Engineer: The target is an archaeal winged helix-turn-helix domain-containing protein: MGTDRDRVWAGVLRVSNEQAGFSIEEISRVCEELFGEDAPSRDTIDDTVATMIEWNVLESFGFNGGVTYYIRNDEDINP

The starting binder is a nanobody, numbered sequentially along its chain: QVQLQESGGGLVQAGGSLRLSCAASGSISSLFMLTWYRQAPGKQREWVATMLPGLSPLYASSVEGRFTLSRDNAKNTVYLQMNSLKPEDTAVYYCNLDQIGGEYWGQGTQVTVSS

The two are predicted to dock like this:
Amino acid sequence: MGTDRDRVWAGVLRVSNEQAGFSIEEISRVCEELFGEDAPSRDTIDDTVATMIEWNVLESFGFNGGVTYYIRNDEDINP
Amino acid sequence: QVQLQESGGGLVQAGGSLRLSCAASGSISSLFMLTWYRQAPGKQREWVATMLPGLSPLYASSVEGRFTLSRDNAKNTVYLQMNSLKPEDTAVYYCNLDQIGGEYWGQGTQVTVSS
């Protein structure tokens, strides 16, 4: 089942509590902080974020220089 | 301000059960994440279980099937039911609450499982 994906969701929730916009690297860092050796793989993070964009839970923004940032489309978080 | 109070720890024989409580007070968001960690002497802190808003709880593989998270939304309290306890479960158990506005830790409750 999708327990690894749910760990990504936990990471997204935690990082979005700290900052409005965040990168894949920041999601990965927070997952490591939360779960240690049980943190989801980078591939799982990438796949889950893609799904969250498809479901309009996240939106993405690009910058010159190629770093993609995300914001969460939750009314509790989206000011 | 949020304060967390763990309770329910104690001494139990192997195979026994305990229920830990993490009671949160103060300005609690309806969308908080609550995590149990544990730390035995001389070891690194270990993730145990996480309660997510709107999703099924997550468990470390070492406790899955034996430990169960539940919550009482009216009391802002999350419970960790620990069954089939083993000496390896001996540790101080901490709860952590994360929400918009901050991350908070309890002081911990000792669980000791004798063989």

Where do they meet?

Analyst: Mainly on the target's helices, where nonpolar A10, L13, L34 and F35 lie among charged D6, R7 and R14. All three binder CDRs and some framework take part. Every structure and binding change here is computed, not measured in a lab.

Engineer: If we swap in L58A and N96L, does the binder hold on differently?

Analyst: Its predicted hold is far weaker, with no reliable pose. CDR2's L58 lies against target D6, R7 and F35, while CDR3's N96 only grazes target R14. Alanine may leave a gap, but the substitutions aren't separated.

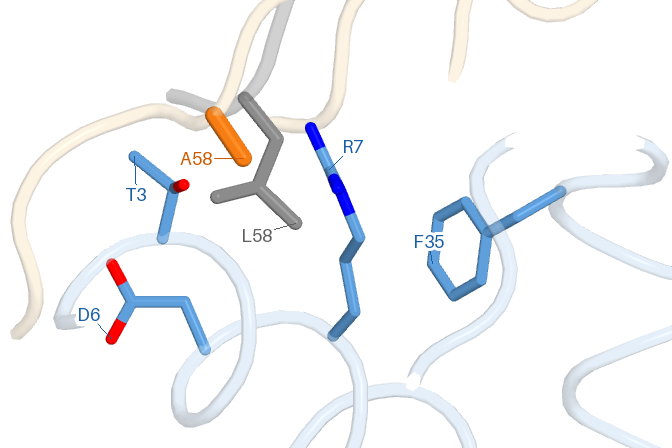
L58A near target D6, R7 and F35, with the old side chain gray, the new one orange and target residues blue. Dashes in these pictures mark polar contacts in a single prediction; only those that persist from model to model count as bonds in the text.

Engineer: Is L31F with P53R likely to gain or lose affinity?

Analyst: Likely to lose a great deal; the placement becomes uncertain. CDR1's L31 has no steady contact, but CDR2's P53 rests on target L13, a nonpolar neighbor that may suit arginine poorly.

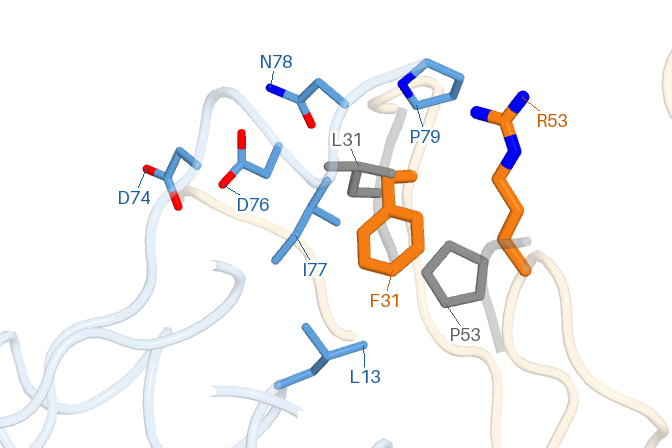
L31F and P53R near target L13, D74 and I77.

Engineer: Would D98H with I100H disrupt binding?

Analyst: Severely, in the prediction, leaving no dependable pose. In CDR3, D98 forms a salt bridge with target R14, and I100 contacts target N17. Histidine cannot supply aspartate's negative charge, which may contribute.

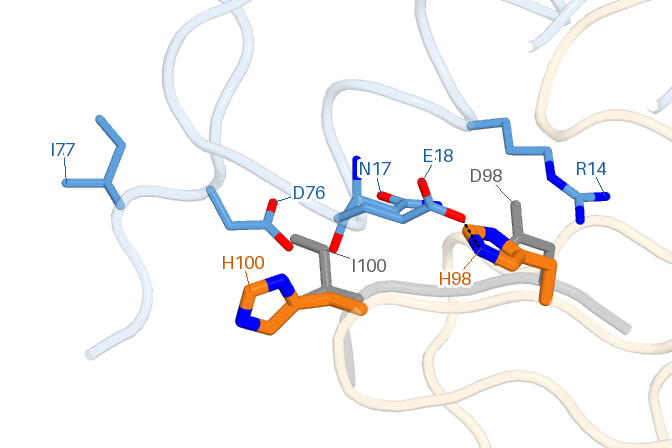
D98H and I100H near target R14 and N17.

Engineer: Do L55R, S56P and I100R change the hold?

Analyst: The modelled hold improves, making this variant the current lead. Binder position 55 trades packing on target W9 for a salt bridge with D6, which the new P56 also brushes. Binder R100 keeps the N17 contacts and pairs with target D74, despite nearby positive R72. Matching these acidic residues plausibly helps, though no substitution is isolated.

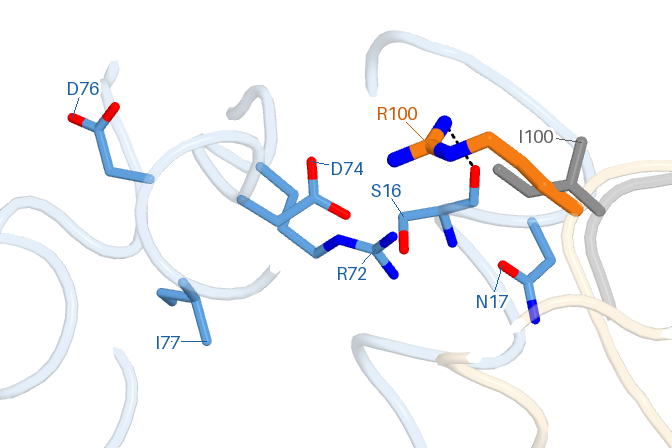
I100R near target N17, R72 and D74.

Engineer: Assess affinity with L58E, D98H and Q99L.

Analyst: A steep loss is expected, with no convincing pose. Binder L58's packing site, beside target D6 and F35, receives a negative charge, and D98's partner, target R14, again loses one. Binder Q99 only skims target N17.

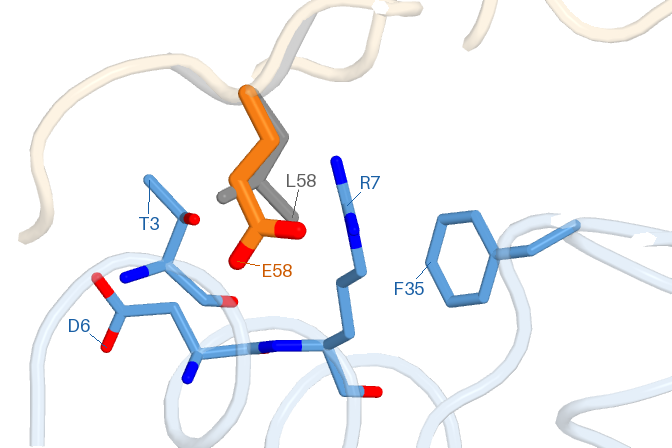
L58E laid onto the earlier design's pose, near target D6, R7 and F35.

Engineer: Would M33S with L58W interfere with binding?

Analyst: Yes, predicted binding drops sharply and the pose is unresolved. CDR1's M33 covers target A10, R14 and L34. Serine may be too small there, and tryptophan too bulky for L58's place.

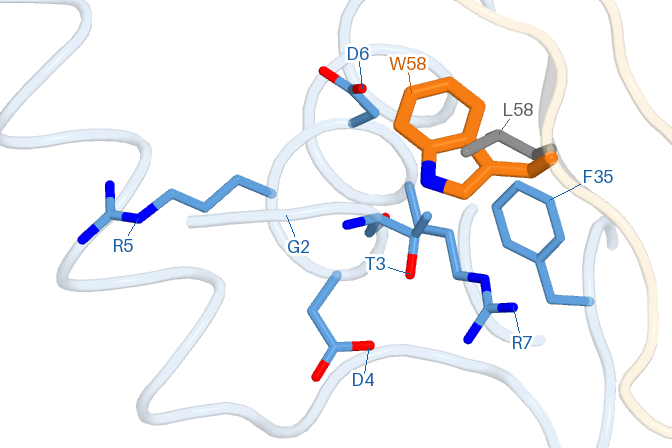
L58W laid onto the earlier design's pose, near target D6, R7 and F35.

Engineer: And if we swap in M33L and L58V?

Analyst: It is predicted to hold on better, and becomes the current lead. Binder L33 keeps target A10 and R14 and exchanges L34 for L13. V58 keeps target D6 and R7, leaving T3 and F35 for G2. Binder L31 now reaches target D74 and I77, so these compact, branched side chains may seat the whole surface better.

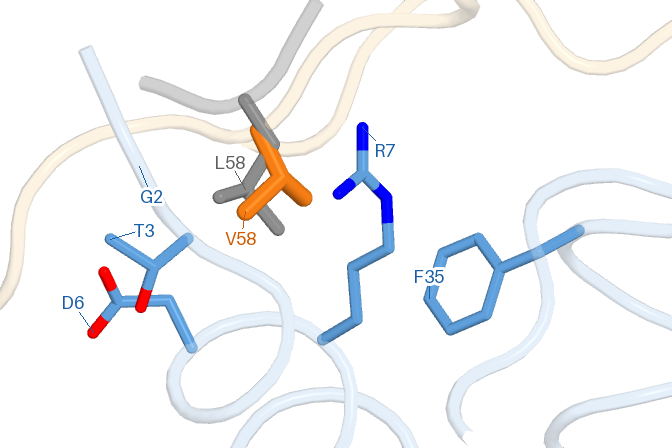
L58V near target G2, D6 and R7.

Engineer: Does affinity rise or fall with R55L, V58I and R100I?

Analyst: It likely falls a long way, and the pose shifts. Binder I58 picks up target F35, but the salt bridges to target D6 and D74 vanish, as does binder P57's backbone hydrogen bond to target G2. That supports the arginines' value as a pair, though V58I could share responsibility.

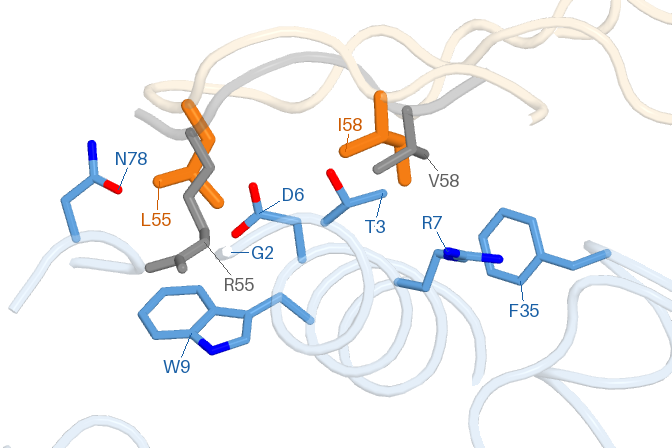
V58I and R55L near target D6, W9 and F35.

Engineer: Would L33Y with G54V disturb binding?

Analyst: Heavily, by the prediction, and no clear pose emerges. Tyrosine may crowd L33's spot against target A10, L13 and R14. Binder G54 hardly meets target N78, but valine could restrict the loop's backbone.

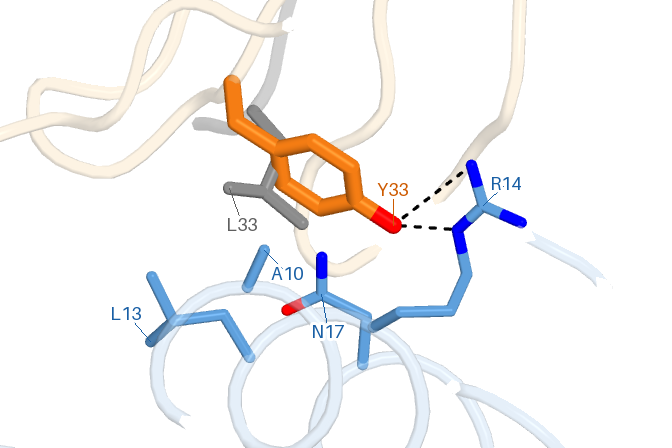
L33Y near target A10, L13 and R14.

Engineer: How does the hold respond to L31P and P53L?

Analyst: The computed hold weakens. Binder position 31 moves from target D74 and I77 to L13 and R72, while position 53 leaves target L13 and just skirts N78 and P79. Moving prolines may reshape both loops.

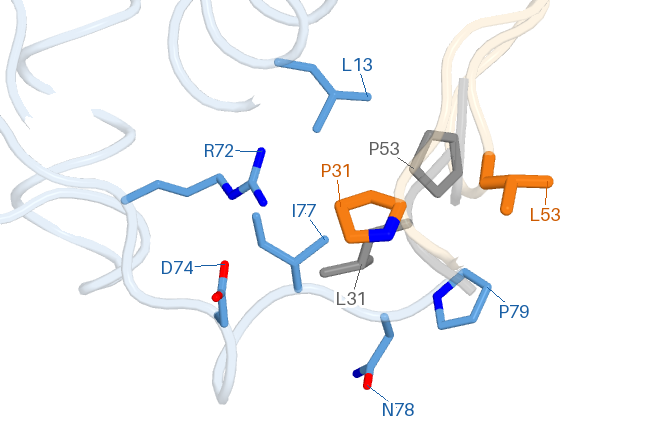
L31P and P53L near target L13, R72 and I77.

Engineer: Is V58Q with E103Q a gain or a loss?

Analyst: A likely loss of affinity. Binder Q58 adds a hydrogen bond to target R7 but stops packing on D6. In CDR3, E103's salt bridge with target R14 becomes a neutral hydrogen bond, perhaps costing more than escaping target E18's like charge saves.

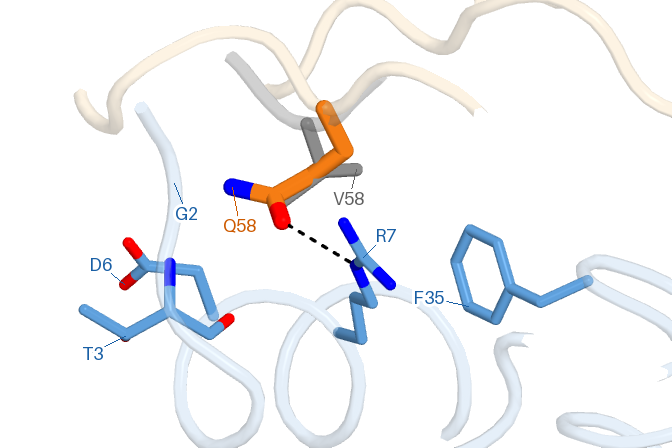
V58Q near target G2, D6 and R7.

Engineer: Would L52F with P53L impair binding?

Analyst: Yes, predicted binding declines. Binder F52 keeps target W9 and A10 and adds D6; L53 keeps L13 and adds I77. These contacts don't explain the decline, though both variants carrying P53L fare worse.

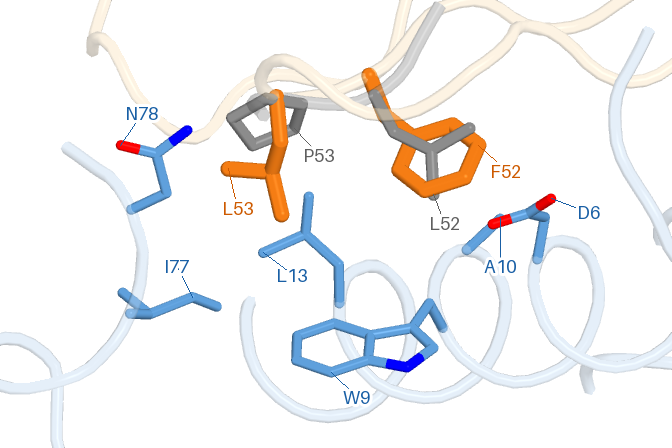
L52F and P53L near target W9, A10 and L13.

Engineer: If we swap in R55F and Y59E, does the grip change?

Analyst: The modelled grip is much poorer, without a trustworthy pose. Phenylalanine cannot replace R55's salt bridge to target D6. Binder Y59 bonds to target R7 through its backbone, so glutamate's effect is harder to infer.

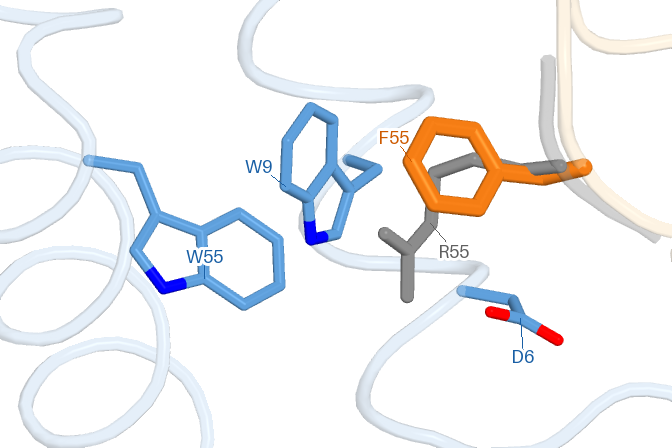
R55F near target D6, W9 and W55.

Engineer: Assess affinity with L31F, L33A and R100G.

Analyst: A large predicted loss, with the placement in doubt. Alanine offers less surface to target A10, L13 and R14, glycine cannot pair with target D74, and phenylalanine may fit poorly beside target I77. Any could matter.

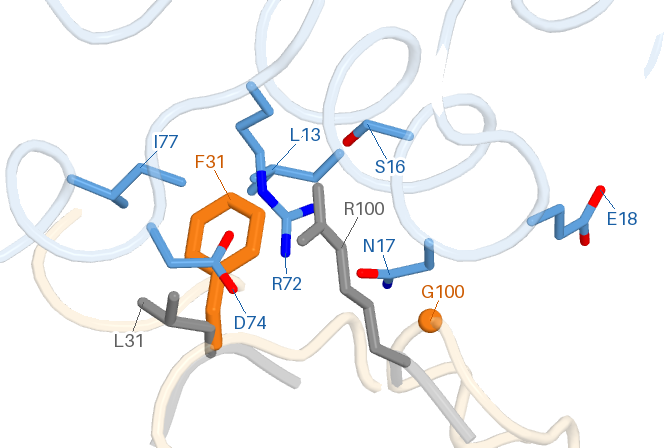
L31F and R100G laid onto the earlier design's pose, near target N17, D74 and I77.

Engineer: Would P56R with Q99S disrupt binding?

Analyst: Yes, strongly, in the model. Yet binder R56 turns a glancing contact into a salt bridge with target D6 and a hydrogen bond to M1's backbone, and position 99 still grazes target N17. Binder L31 loses target D74, but the contacts hardly explain such a drop. Proline's rigidity may matter.

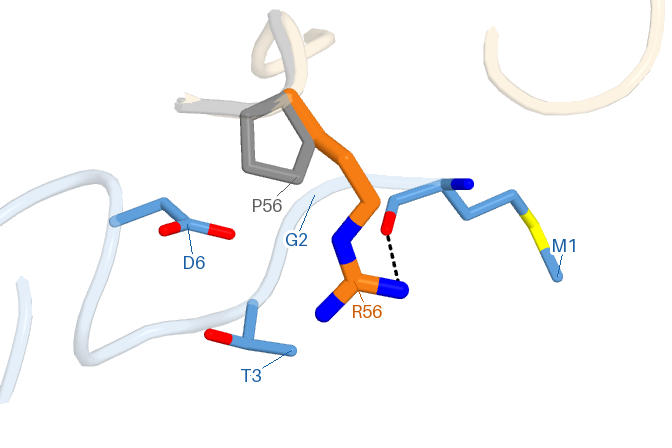
P56R near target M1 and D6.

Engineer: Do L31I and P57T alter the hold?

Analyst: The predicted hold strengthens, and this is now the current lead. Binder I31 still meets target D74 and I77, and T57 preserves the backbone bond to target G2. Binder P56 settles against target D6, while R100 packs less on target N17. Such small changes leave the cause unclear.

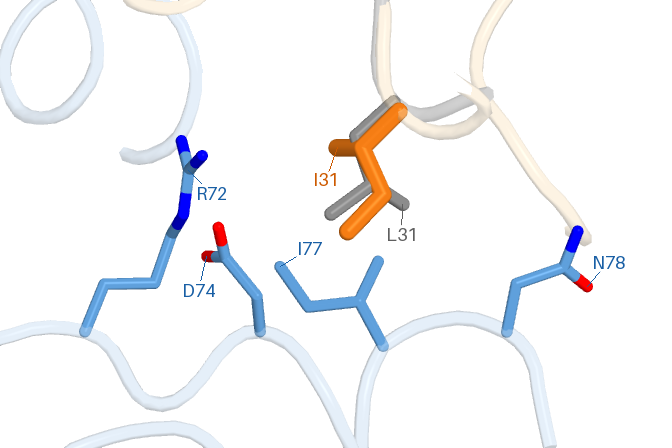
L31I near target D74 and I77.

Engineer: Which way does affinity go with I31T and L33R?

Analyst: Probably far down, with no settled pose. Threonine offers target I77 less nonpolar surface, and arginine at binder position 33 would bring a like charge beside target R14.

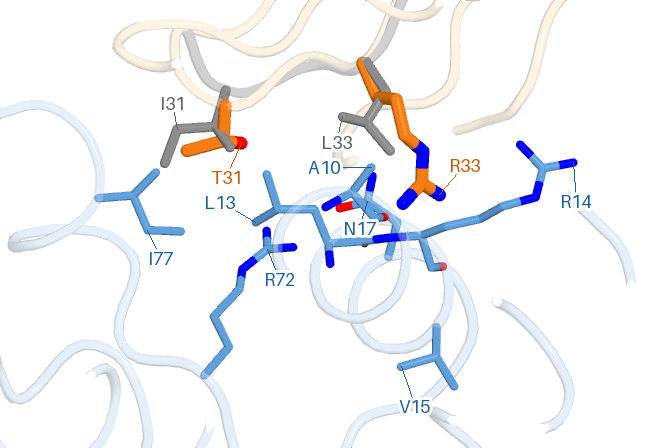
L33R and I31T laid onto the earlier design's pose, near target L13, R14 and I77.

Engineer: Would L33Q with T57F upset binding?

Analyst: No, predicted binding looks undisturbed, and the current lead stays. Binder Q33 gives up target R14 but still packs on A10 and L13, adding a hydrogen bond to A10's backbone. F57 retains the bond to target G2, which needs only backbone atoms.

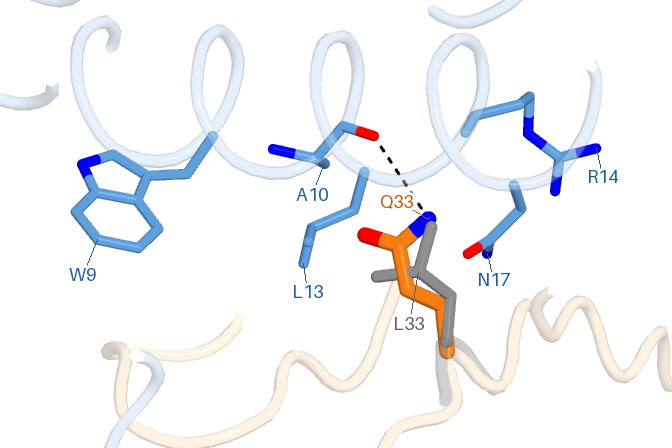
L33Q near target A10, L13 and R14.

Engineer: Which design is best overall?

Analyst: The one carrying L31I, M33L, L55R, S56P, P57T, L58V and I100R, predicted to bind far better than the start: QVQLQESGGGLVQAGGSLRLSCAASGSISSIFLLTWYRQAPGKQREWVATMLPGRPTVYASSVEGRFTLSRDNAKNTVYLQMNSLKPEDTAVYYCNLDQRGGEYWGQGTQVTVSS

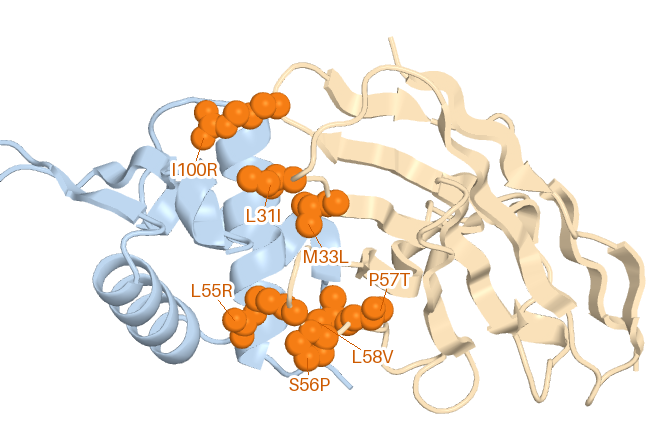
The whole final complex, with the target pale blue, the binder pale orange and side chains that differ from the start as orange spheres.

Engineer: What does this target want from a binder?

Analyst: The predictions favor moderate-sized packing residues flanked by matched charges, with the caveat that substitutions always come in groups. Binder I31 covers target D74 and I77, L33 covers A10 and L13, and V58 fits against G2, D6 and R7. Position 33 also tolerates neutral glutamine. Binder L52 and P53 cover target W9, A10 and L13, while framework Y37 and W47 meet the target's L34 and F35 patch.

They also favor binder arginines at 55 and 100, facing target D6 and D74, glutamate at 103 for target R14, and proline at 56. Binder D98, which ends up hydrogen bonding to target N17, is worth keeping, as are the backbone bonds from binder 57 and 59 to target G2 and R7.

They disfavor variants with very small, aromatic or charged residues at binder 33 or 58, those that remove the salt bridges, and those that replace proline at 53 or 56, even when new contacts appear.